# Residue replacements in a minibinder against MraZ

Target, the transcriptional regulator MraZ from Actinomycetota: MAFRGHFEHALDAKNRLNVPARIRAAFSGGLVLAQGLEPCVTIWTPDEFERWTQSFLADLNPLSPERRKLTRYFAGTSFDAELDSAGRVILNQALLEHAGIERELVIVGNLDHLEVWDRRRWGEERTALGNEISGIAESLGHPS

Starting binder: DSIKEYTLNDIYVKYDEDKPQFALEVDGKTYTQTPENPDVSVTRDVDENILYVEADNKVYEFELKGKEIRKARITDMKGKLLEEQIAQ

In silico complex, binder last:
Amino acid sequence: MAFRGHFEHALDAKNRLNVPARIRAAFSGGLVLAQGLEPCVTIWTPDEFERWTQSFLADLNPLSPERRKLTRYFAGTSFDAELDSAGRVILNQALLEHAGIERELVIVGNLDHLEVWDRRRWGEERTALGNEISGIAESLGHPS
Amino acid sequence: DSIKEYTLNDIYVKYDEDKPQFALEVDGKTYTQTPENPDVSVTRDVDENILYVEADNKVYEFELKGKEIRKARITDMKGKLLEEQIAQ
Repeated sequence: MAFRGHFEHALDAKNRLNVPARIRAAFSGGLVLAQGLEPCVTIWTPDEFERWTQSFLADLNPLSPERRKLTRYFAGTSFDAELDSAGRVILNQALLEHAGIERELVIVGNLDHLEVWDRRRWGEERTALGNEISGIAESLGHPS
Repeated sequence: DSIKEYTLNDIYVKYDEDKPQFALEVDGKTYTQTPENPDVSVTRDVDENILYVEADNKVYEFELKGKEIRKARITDMKGKLLEEQIAQ
């Protein structure tokens, strides 16, 4: 399933995030929560997380320090979770601190996973992307 | 002004885009989102301009257009349609 769009939401007092009802069924088999490389939380299906890590690891020398460090980072910041009966999941303190999320947040589709950003910080990122994206596309579109 | 109000028949929605404050009135009941009330959840699909409200074991989907609710769908938590209202 490809995740698209963005959804505004606010955590409750127990730091629970409601996965939008429209995409909730994708997580019926559980979910993986992890720290993103950006200041955000990432949410994956277990199958997509496994696929991503296997693809990523297959491209790296298994003995390289870089592979070990990246594996340690992603494995050490991820954990399995399940939605409760109301479609909610707890964001633990480490995730909240990494993303800088206090209460207001945005859930953003990123095709094979979701990103969860602090709402204020997402506004800054969206503005920065709007200023940069033409340049990024040109650099990728001009191989010759 | 960040406060938006919407009506359709007997449904009233008040939503503050800048603050996590929400009120829904329907069938003589009032639902208010606060951090201390985990039984009311509000999510906004910004791209489709749909407001999702989960309360009282129901999912309210409000398709918004301008200052109106164009369509309101009410389902149970498993997606079974309970009620639908469409603006004239």

All structures and outcomes described here are computed predictions that have not been verified by measurement.

## Arg44 to Pro, Asp45 to Asn, Val46 to Ser, Glu54 to Asp

This variant, set against the starting design, is a weaker predicted binder. Originally, binder Arg44, Asp45 and Glu54 form salt bridges with target Glu8, Arg22 and Arg24, while the Arg44 and Val46 backbones pair with target Glu8 and His6. The variant cannot be placed reliably. Lost charges and proline's missing backbone NH may both contribute.

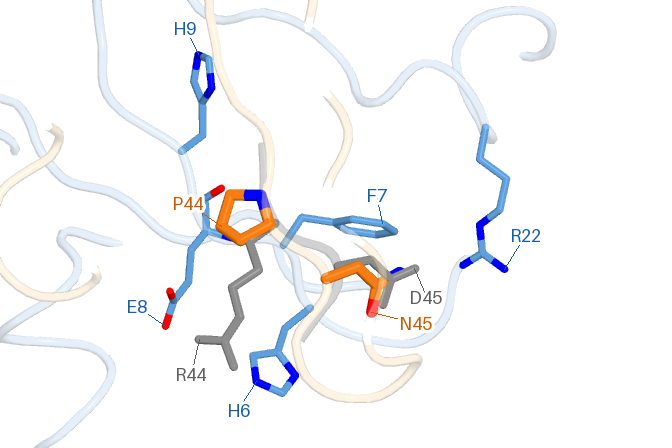
Asp45 to Asn and Arg44 to Pro laid onto the earlier pose near target Glu8 and Arg22, with old side chains gray, new ones orange and target residues blue. Here and below, any dashes link polar atoms that lie close in one sampled model; the text follows the consensus of the predictions, so the two can differ.

## Thr43 to Ser, Gly66 to Asp

The predicted outcome is a loss of affinity, with no dependable pose. In the current lead, strand residue Thr43 rests against target Phe7 and hydrogen-bonds to target His9, whereas loop residue Gly66 has no lasting contact. Losing threonine's methyl group may reduce both packing and strand stability.

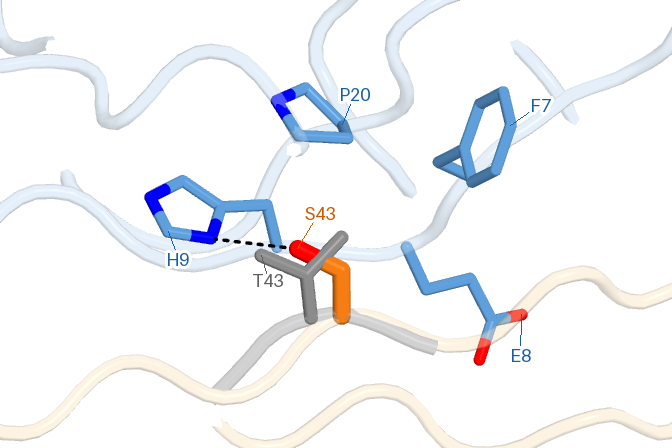
Thr43 to Ser beside target Phe7 and His9.

## Tyr12 to Lys, Pro38 to Asp, Gly66 to Asp, Thr75 to Val

Modelling these replacements suggests essentially unchanged binding. Binder loop position 38 trades a backbone hydrogen bond to target Arg88 for a salt bridge with target Arg16. Nearby negative charge from target Asp12, and loss of the bond between binder Pro35 and target Ala13, may offset that bridge. The other replaced positions lack steady contacts, and tolerance of Asp66 here points toward Ser43 as the earlier liability.

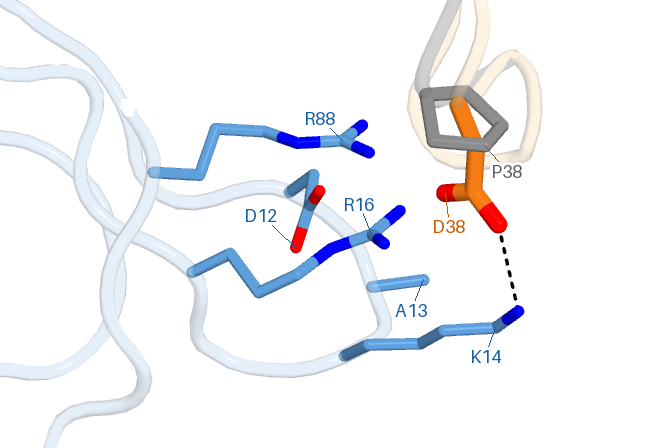
Pro38 to Asp near target Asp12, Arg16 and Arg88.

## Thr34 to Gln, Val42 to His, Thr43 to His, Arg44 to Asn

These replacements are expected to lower affinity sharply. Binder loop residue Thr34 has no regular partner, but residues 42 to 44 run along target Phe7, Glu8 and His9. The variant's pose is uncertain; removing two strand-favoring, beta-branched residues and a salt bridge plausibly undermines this pairing.

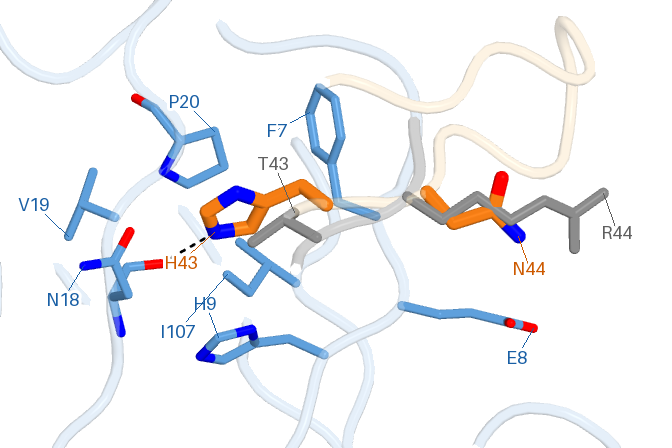
Thr43 to His and Arg44 to Asn beside target Phe7, Glu8 and His9.

## Glu36 to Asp, Arg44 to Glu, Asp45 to Asn, Tyr52 to Ile

Introducing this set greatly decreases predicted affinity and leaves no trustworthy pose. Binder Glu36 and Tyr52 only graze the target beforehand, so the charge changes are likelier causes. Binder Glu44 would face the like-charged target Glu8, and neutral Asn45 cannot form a salt bridge with target Arg22.

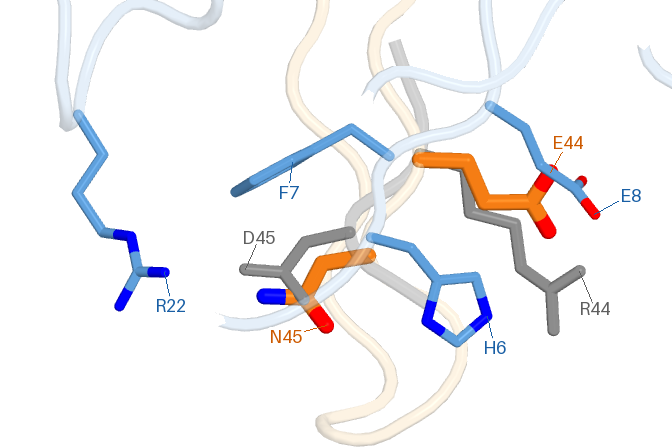
Asp45 to Asn and Arg44 to Glu laid onto the earlier pose near target Glu8 and Arg22.

## Pro20 to Leu, Asp47 to Leu

The binder receives two leucines, and what follows is a predicted enhancement of binding. Binder Pro20, on a strand, touches target Arg103 and Glu104; leucine spreads across target Glu8, His9, Ala10, Glu104 and Arg119, probably burying more surface. The backbones of binder Asp18 and Lys19 gain hydrogen bonds to target Arg119 and Arg103. Loop position 47 exchanges hydrogen bonds with target His6 for packing. Both replacements are carried forward.

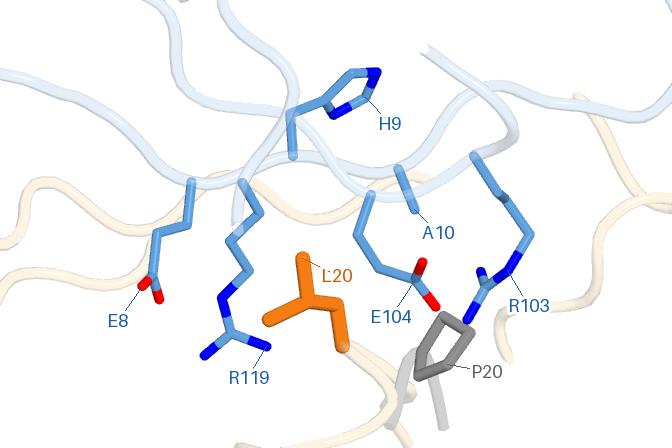
Binder Pro20 to Leu among target Glu8, His9, Glu104 and Arg119.

## Tyr12 to Lys, Asp18 to Glu

This variant, set against the current lead, is predicted to be an equivalent binder and is not kept. Binder position 12 stays off the interface. Loop position 18 bonds to target Arg119 through its backbone, which either acidic residue supplies.

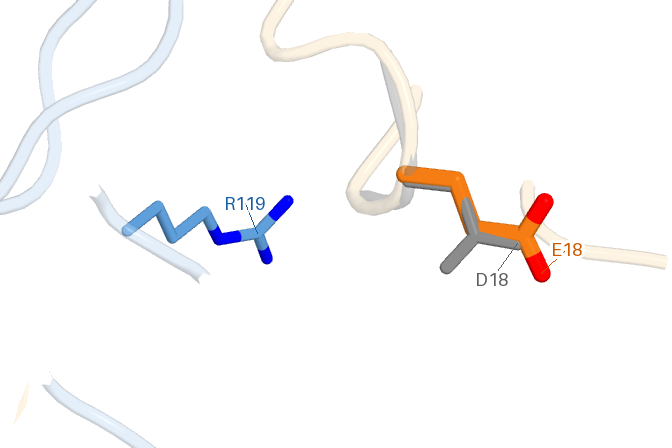
Asp18 to Glu beside target Arg119.

## Pro35 to Phe, Pro38 to Tyr

The predicted outcome is no appreciable change in affinity. Both binder loop positions retain their backbone bonds, to target Ala13 and Arg88 respectively, and both aromatic rings add packing around target Asp12 and Ala13. The contacts do not explain why this brings no benefit. The prolines stay.

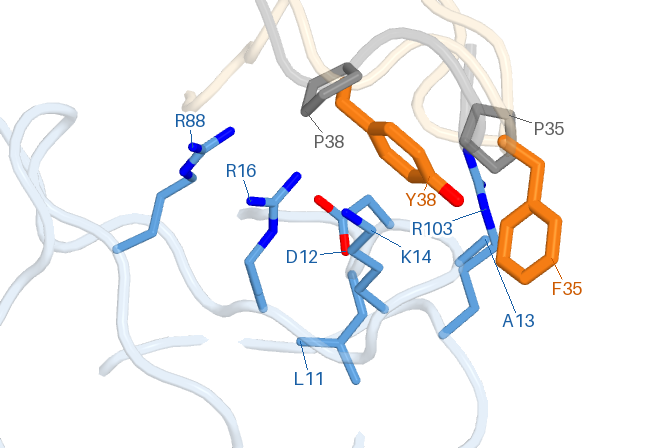
Pro35 to Phe and Pro38 to Tyr near target Asp12, Ala13 and Arg88.

## Asp45 to Glu, Glu48 to Arg

Modelling this pair suggests better binding. In the current lead, Asp45 lies against target Phe7 but no longer bridges to target Arg22. The longer glutamate restores that salt bridge, and binder Tyr52 settles against the same arginine. These gains apparently outweigh placing binder Arg48, at a previously uninvolved loop position, near that positive charge. Both replacements are adopted.

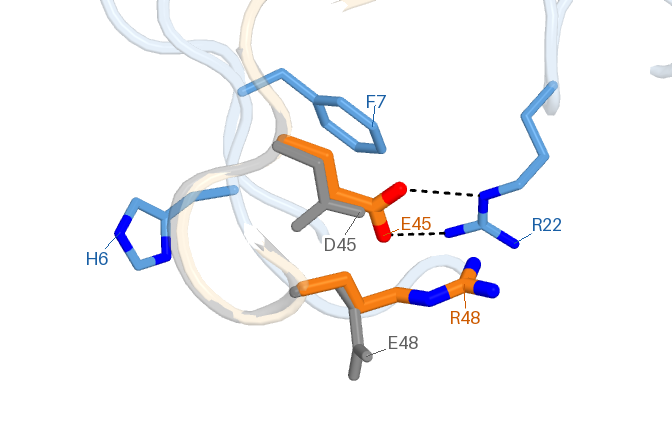
Asp45 to Glu and Glu48 to Arg near target Phe7 and Arg22.

## Thr43 to Lys, Val46 to Ile

These replacements are expected to lower affinity. Binder Ile46 keeps valine's contacts and adds target Val106. Lys43 leaves target Phe7, packs more widely and hydrogen-bonds to target Asn18, but approaches the positive target Arg24. Binder Glu45 also loses its salt bridge, so electrostatic costs may exceed the packing gains.

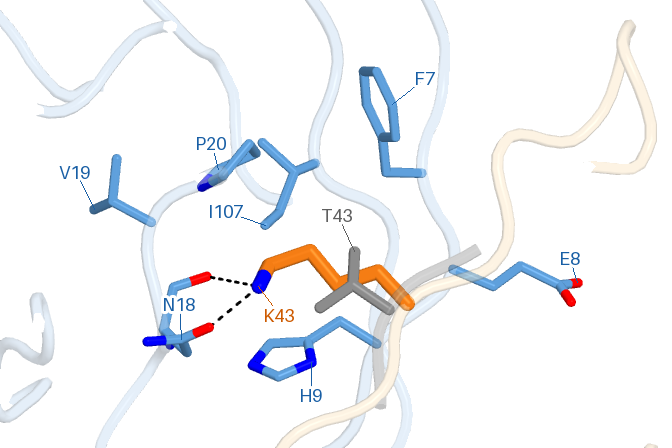
Thr43 to Lys among target His9, Asn18 and Pro20.

## Leu47 to Asp, Glu54 to Asp

Introducing these aspartates increases predicted affinity, and both are retained. On a binder strand, the shorter Asp54 keeps the salt bridge with target Arg24 and adds a hydrogen bond to target Asn18. Binder Asp39 gains a bridge to target Arg88, and binder Met77 meets target Ala86. Asp47 only brushes target His6 and Arg126, suggesting that leucine's packing there is dispensable.

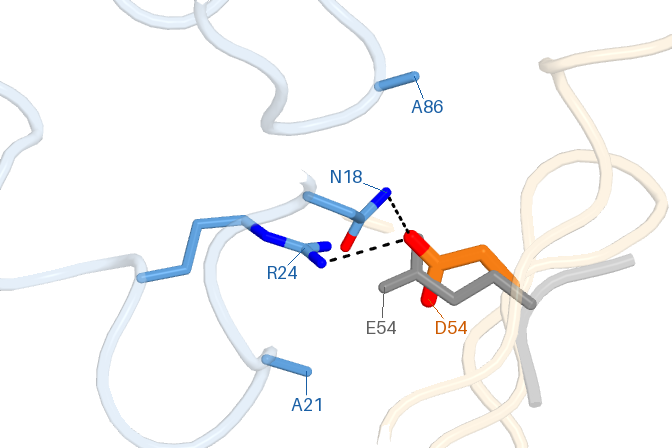
Glu54 to Asp beside target Asn18 and Arg24.

## Asp18 to Glu, Gln21 to Glu, Phe22 to Ala, Glu68 to Lys

With the binder changed in these ways, a predicted enhancement follows, and the variant becomes the current lead. Strand position 21, previously without a steady partner, now packs and forms a salt bridge with target Arg103, a plausible source of the gain. Binder Pro35 recovers its bond to target Ala13, although position 18 and Thr43 lose hydrogen bonds and Asp39 loses its bridge. Binder positions 22 and 68 remain uninvolved.

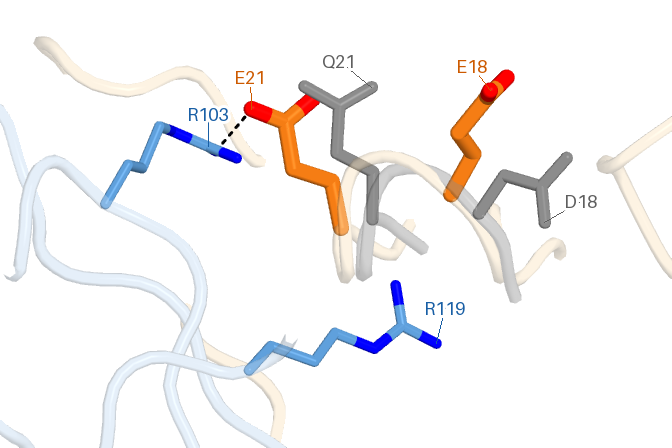
Asp18 to Glu and Gln21 to Glu near target Arg103 and Arg119.

## Gln33 to Tyr, Thr43 to Ser, Glu45 to Asp, Arg48 to Glu

This variant is a weaker predicted binder than the current lead. Binder Ser43 gives up threonine's packing against target Phe7 and Pro20, and binder Tyr52 stops resting on target Arg22. These losses seem to dominate, even though Asp45 keeps its salt bridge, Glu48 removes a like-charge pairing, and loop residue Tyr33 gains a hydrogen bond to the backbone of target Leu11.

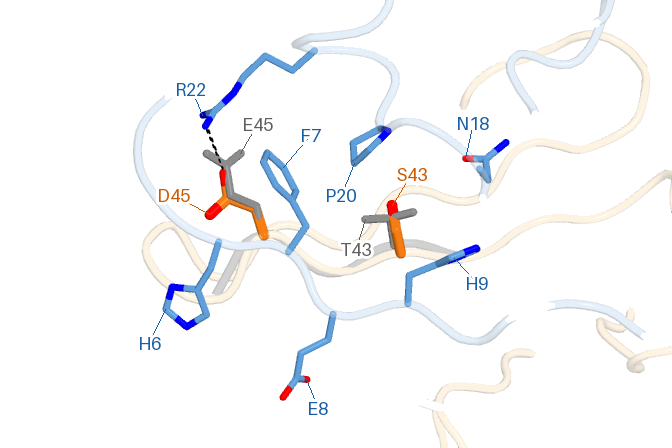
Thr43 to Ser and Glu45 to Asp near target Phe7, Pro20 and Arg22.

## Glu21 to Tyr, Arg48 to Trp

The predicted outcome is a large loss of affinity, without a reliable pose. Tyrosine cannot reproduce binder Glu21's salt bridge to target Arg103, and tryptophan may be too bulky beside target Arg22. Their effects cannot be separated.

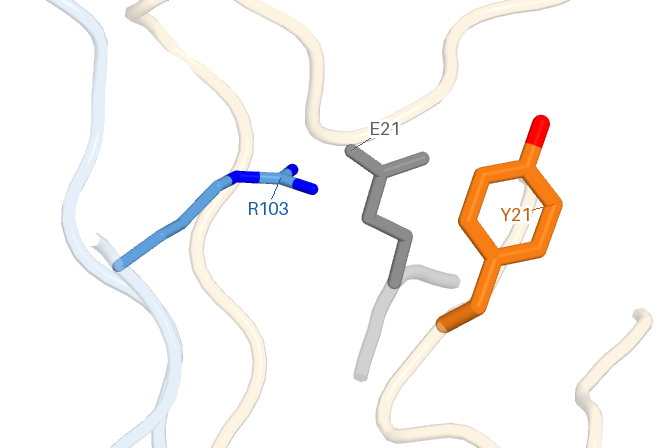
Glu21 to Tyr beside target Arg103.

## Leu20 to Ile, Gln33 to Tyr, Glu45 to Asp, Arg48 to Glu

Modelling this combination suggests much poorer binding. Binder Ile20 touches the same residues as leucine, Tyr33 bonds to target Leu11, and Asp45 still bridges to target Arg22, which Glu48 skims. The contacts do not explain the loss. The last three replacements also occur together in an earlier unfavorable variant, so isoleucine cannot be singled out.

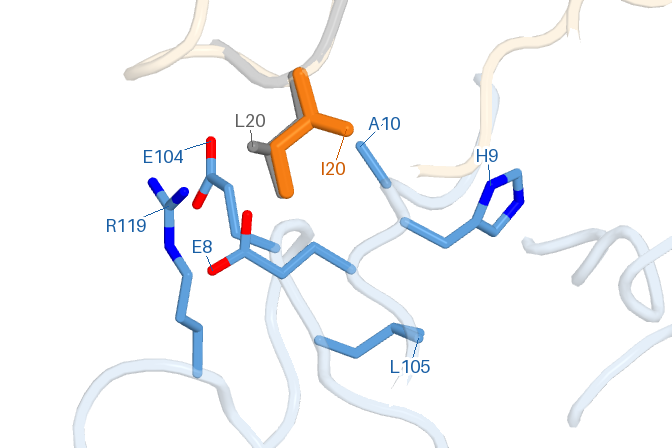
Leu20 to Ile among target Glu8, His9, Glu104 and Arg119.

## Pro35 to Phe, Val46 to Glu

These replacements are expected to lower affinity severely, and the pose becomes uncertain. In the current lead, Pro35 bonds to target Ala13, while Val46 pairs with target His6 and packs against target Glu8. Because Phe35 is tolerated in an earlier variant, the likelier cause is binder Glu46 bringing negative charge beside that glutamate.

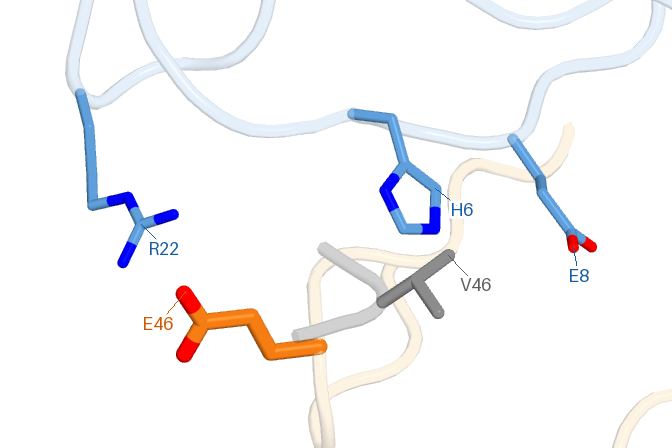
Val46 to Glu near target His6 and Glu8.

## The final design

The best design comes from the variant that introduces Glu21, and its predicted binding is far better than the starting design's. It carries Asp18 to Glu, Pro20 to Leu, Gln21 to Glu, Phe22 to Ala, Asp45 to Glu, Glu48 to Arg, Glu54 to Asp and Glu68 to Lys, with position 47 back to aspartate.

Final sequence: DSIKEYTLNDIYVKYDEEKLEAALEVDGKTYTQTPENPDVSVTREVDRNILYVDADNKVYEFELKGKKIRKARITDMKGKLLEEQIAQ

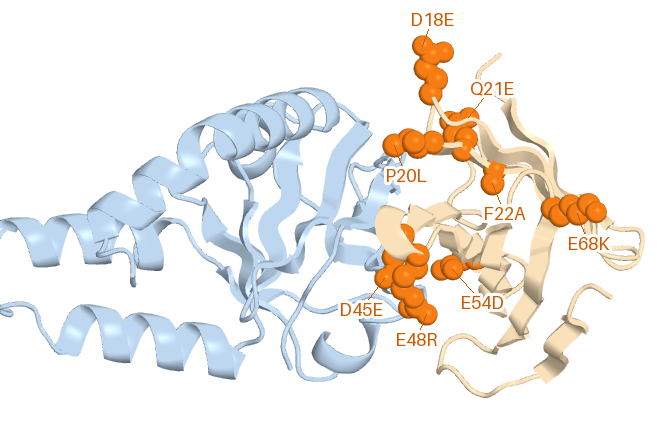
The final complex, with the target pale blue, the binder pale orange and side chains that differ from the start as orange spheres.

## What MraZ wants from a binder

The predictions favor a binder whose residues 42 to 46 pair with the target strand from His6 to His9. They prefer threonine at 43 against target Phe7, arginine at 44 opposite target Glu8, and a compact hydrophobic valine at 46, with leucine at binder position 20 packing alongside.

Around this core, they favor acidic side chains of suitable reach: binder Glu21, Glu45 and Asp54 facing target Arg103, Arg22 and Arg24. These preferences are inferred from grouped replacements.

The predictions argue against proline in the pairing strand, serine or larger residues at 43, and negative charge at 44 or 46. Aromatic rings at binder loop positions 35 and 38 add contacts without any predicted gain in affinity.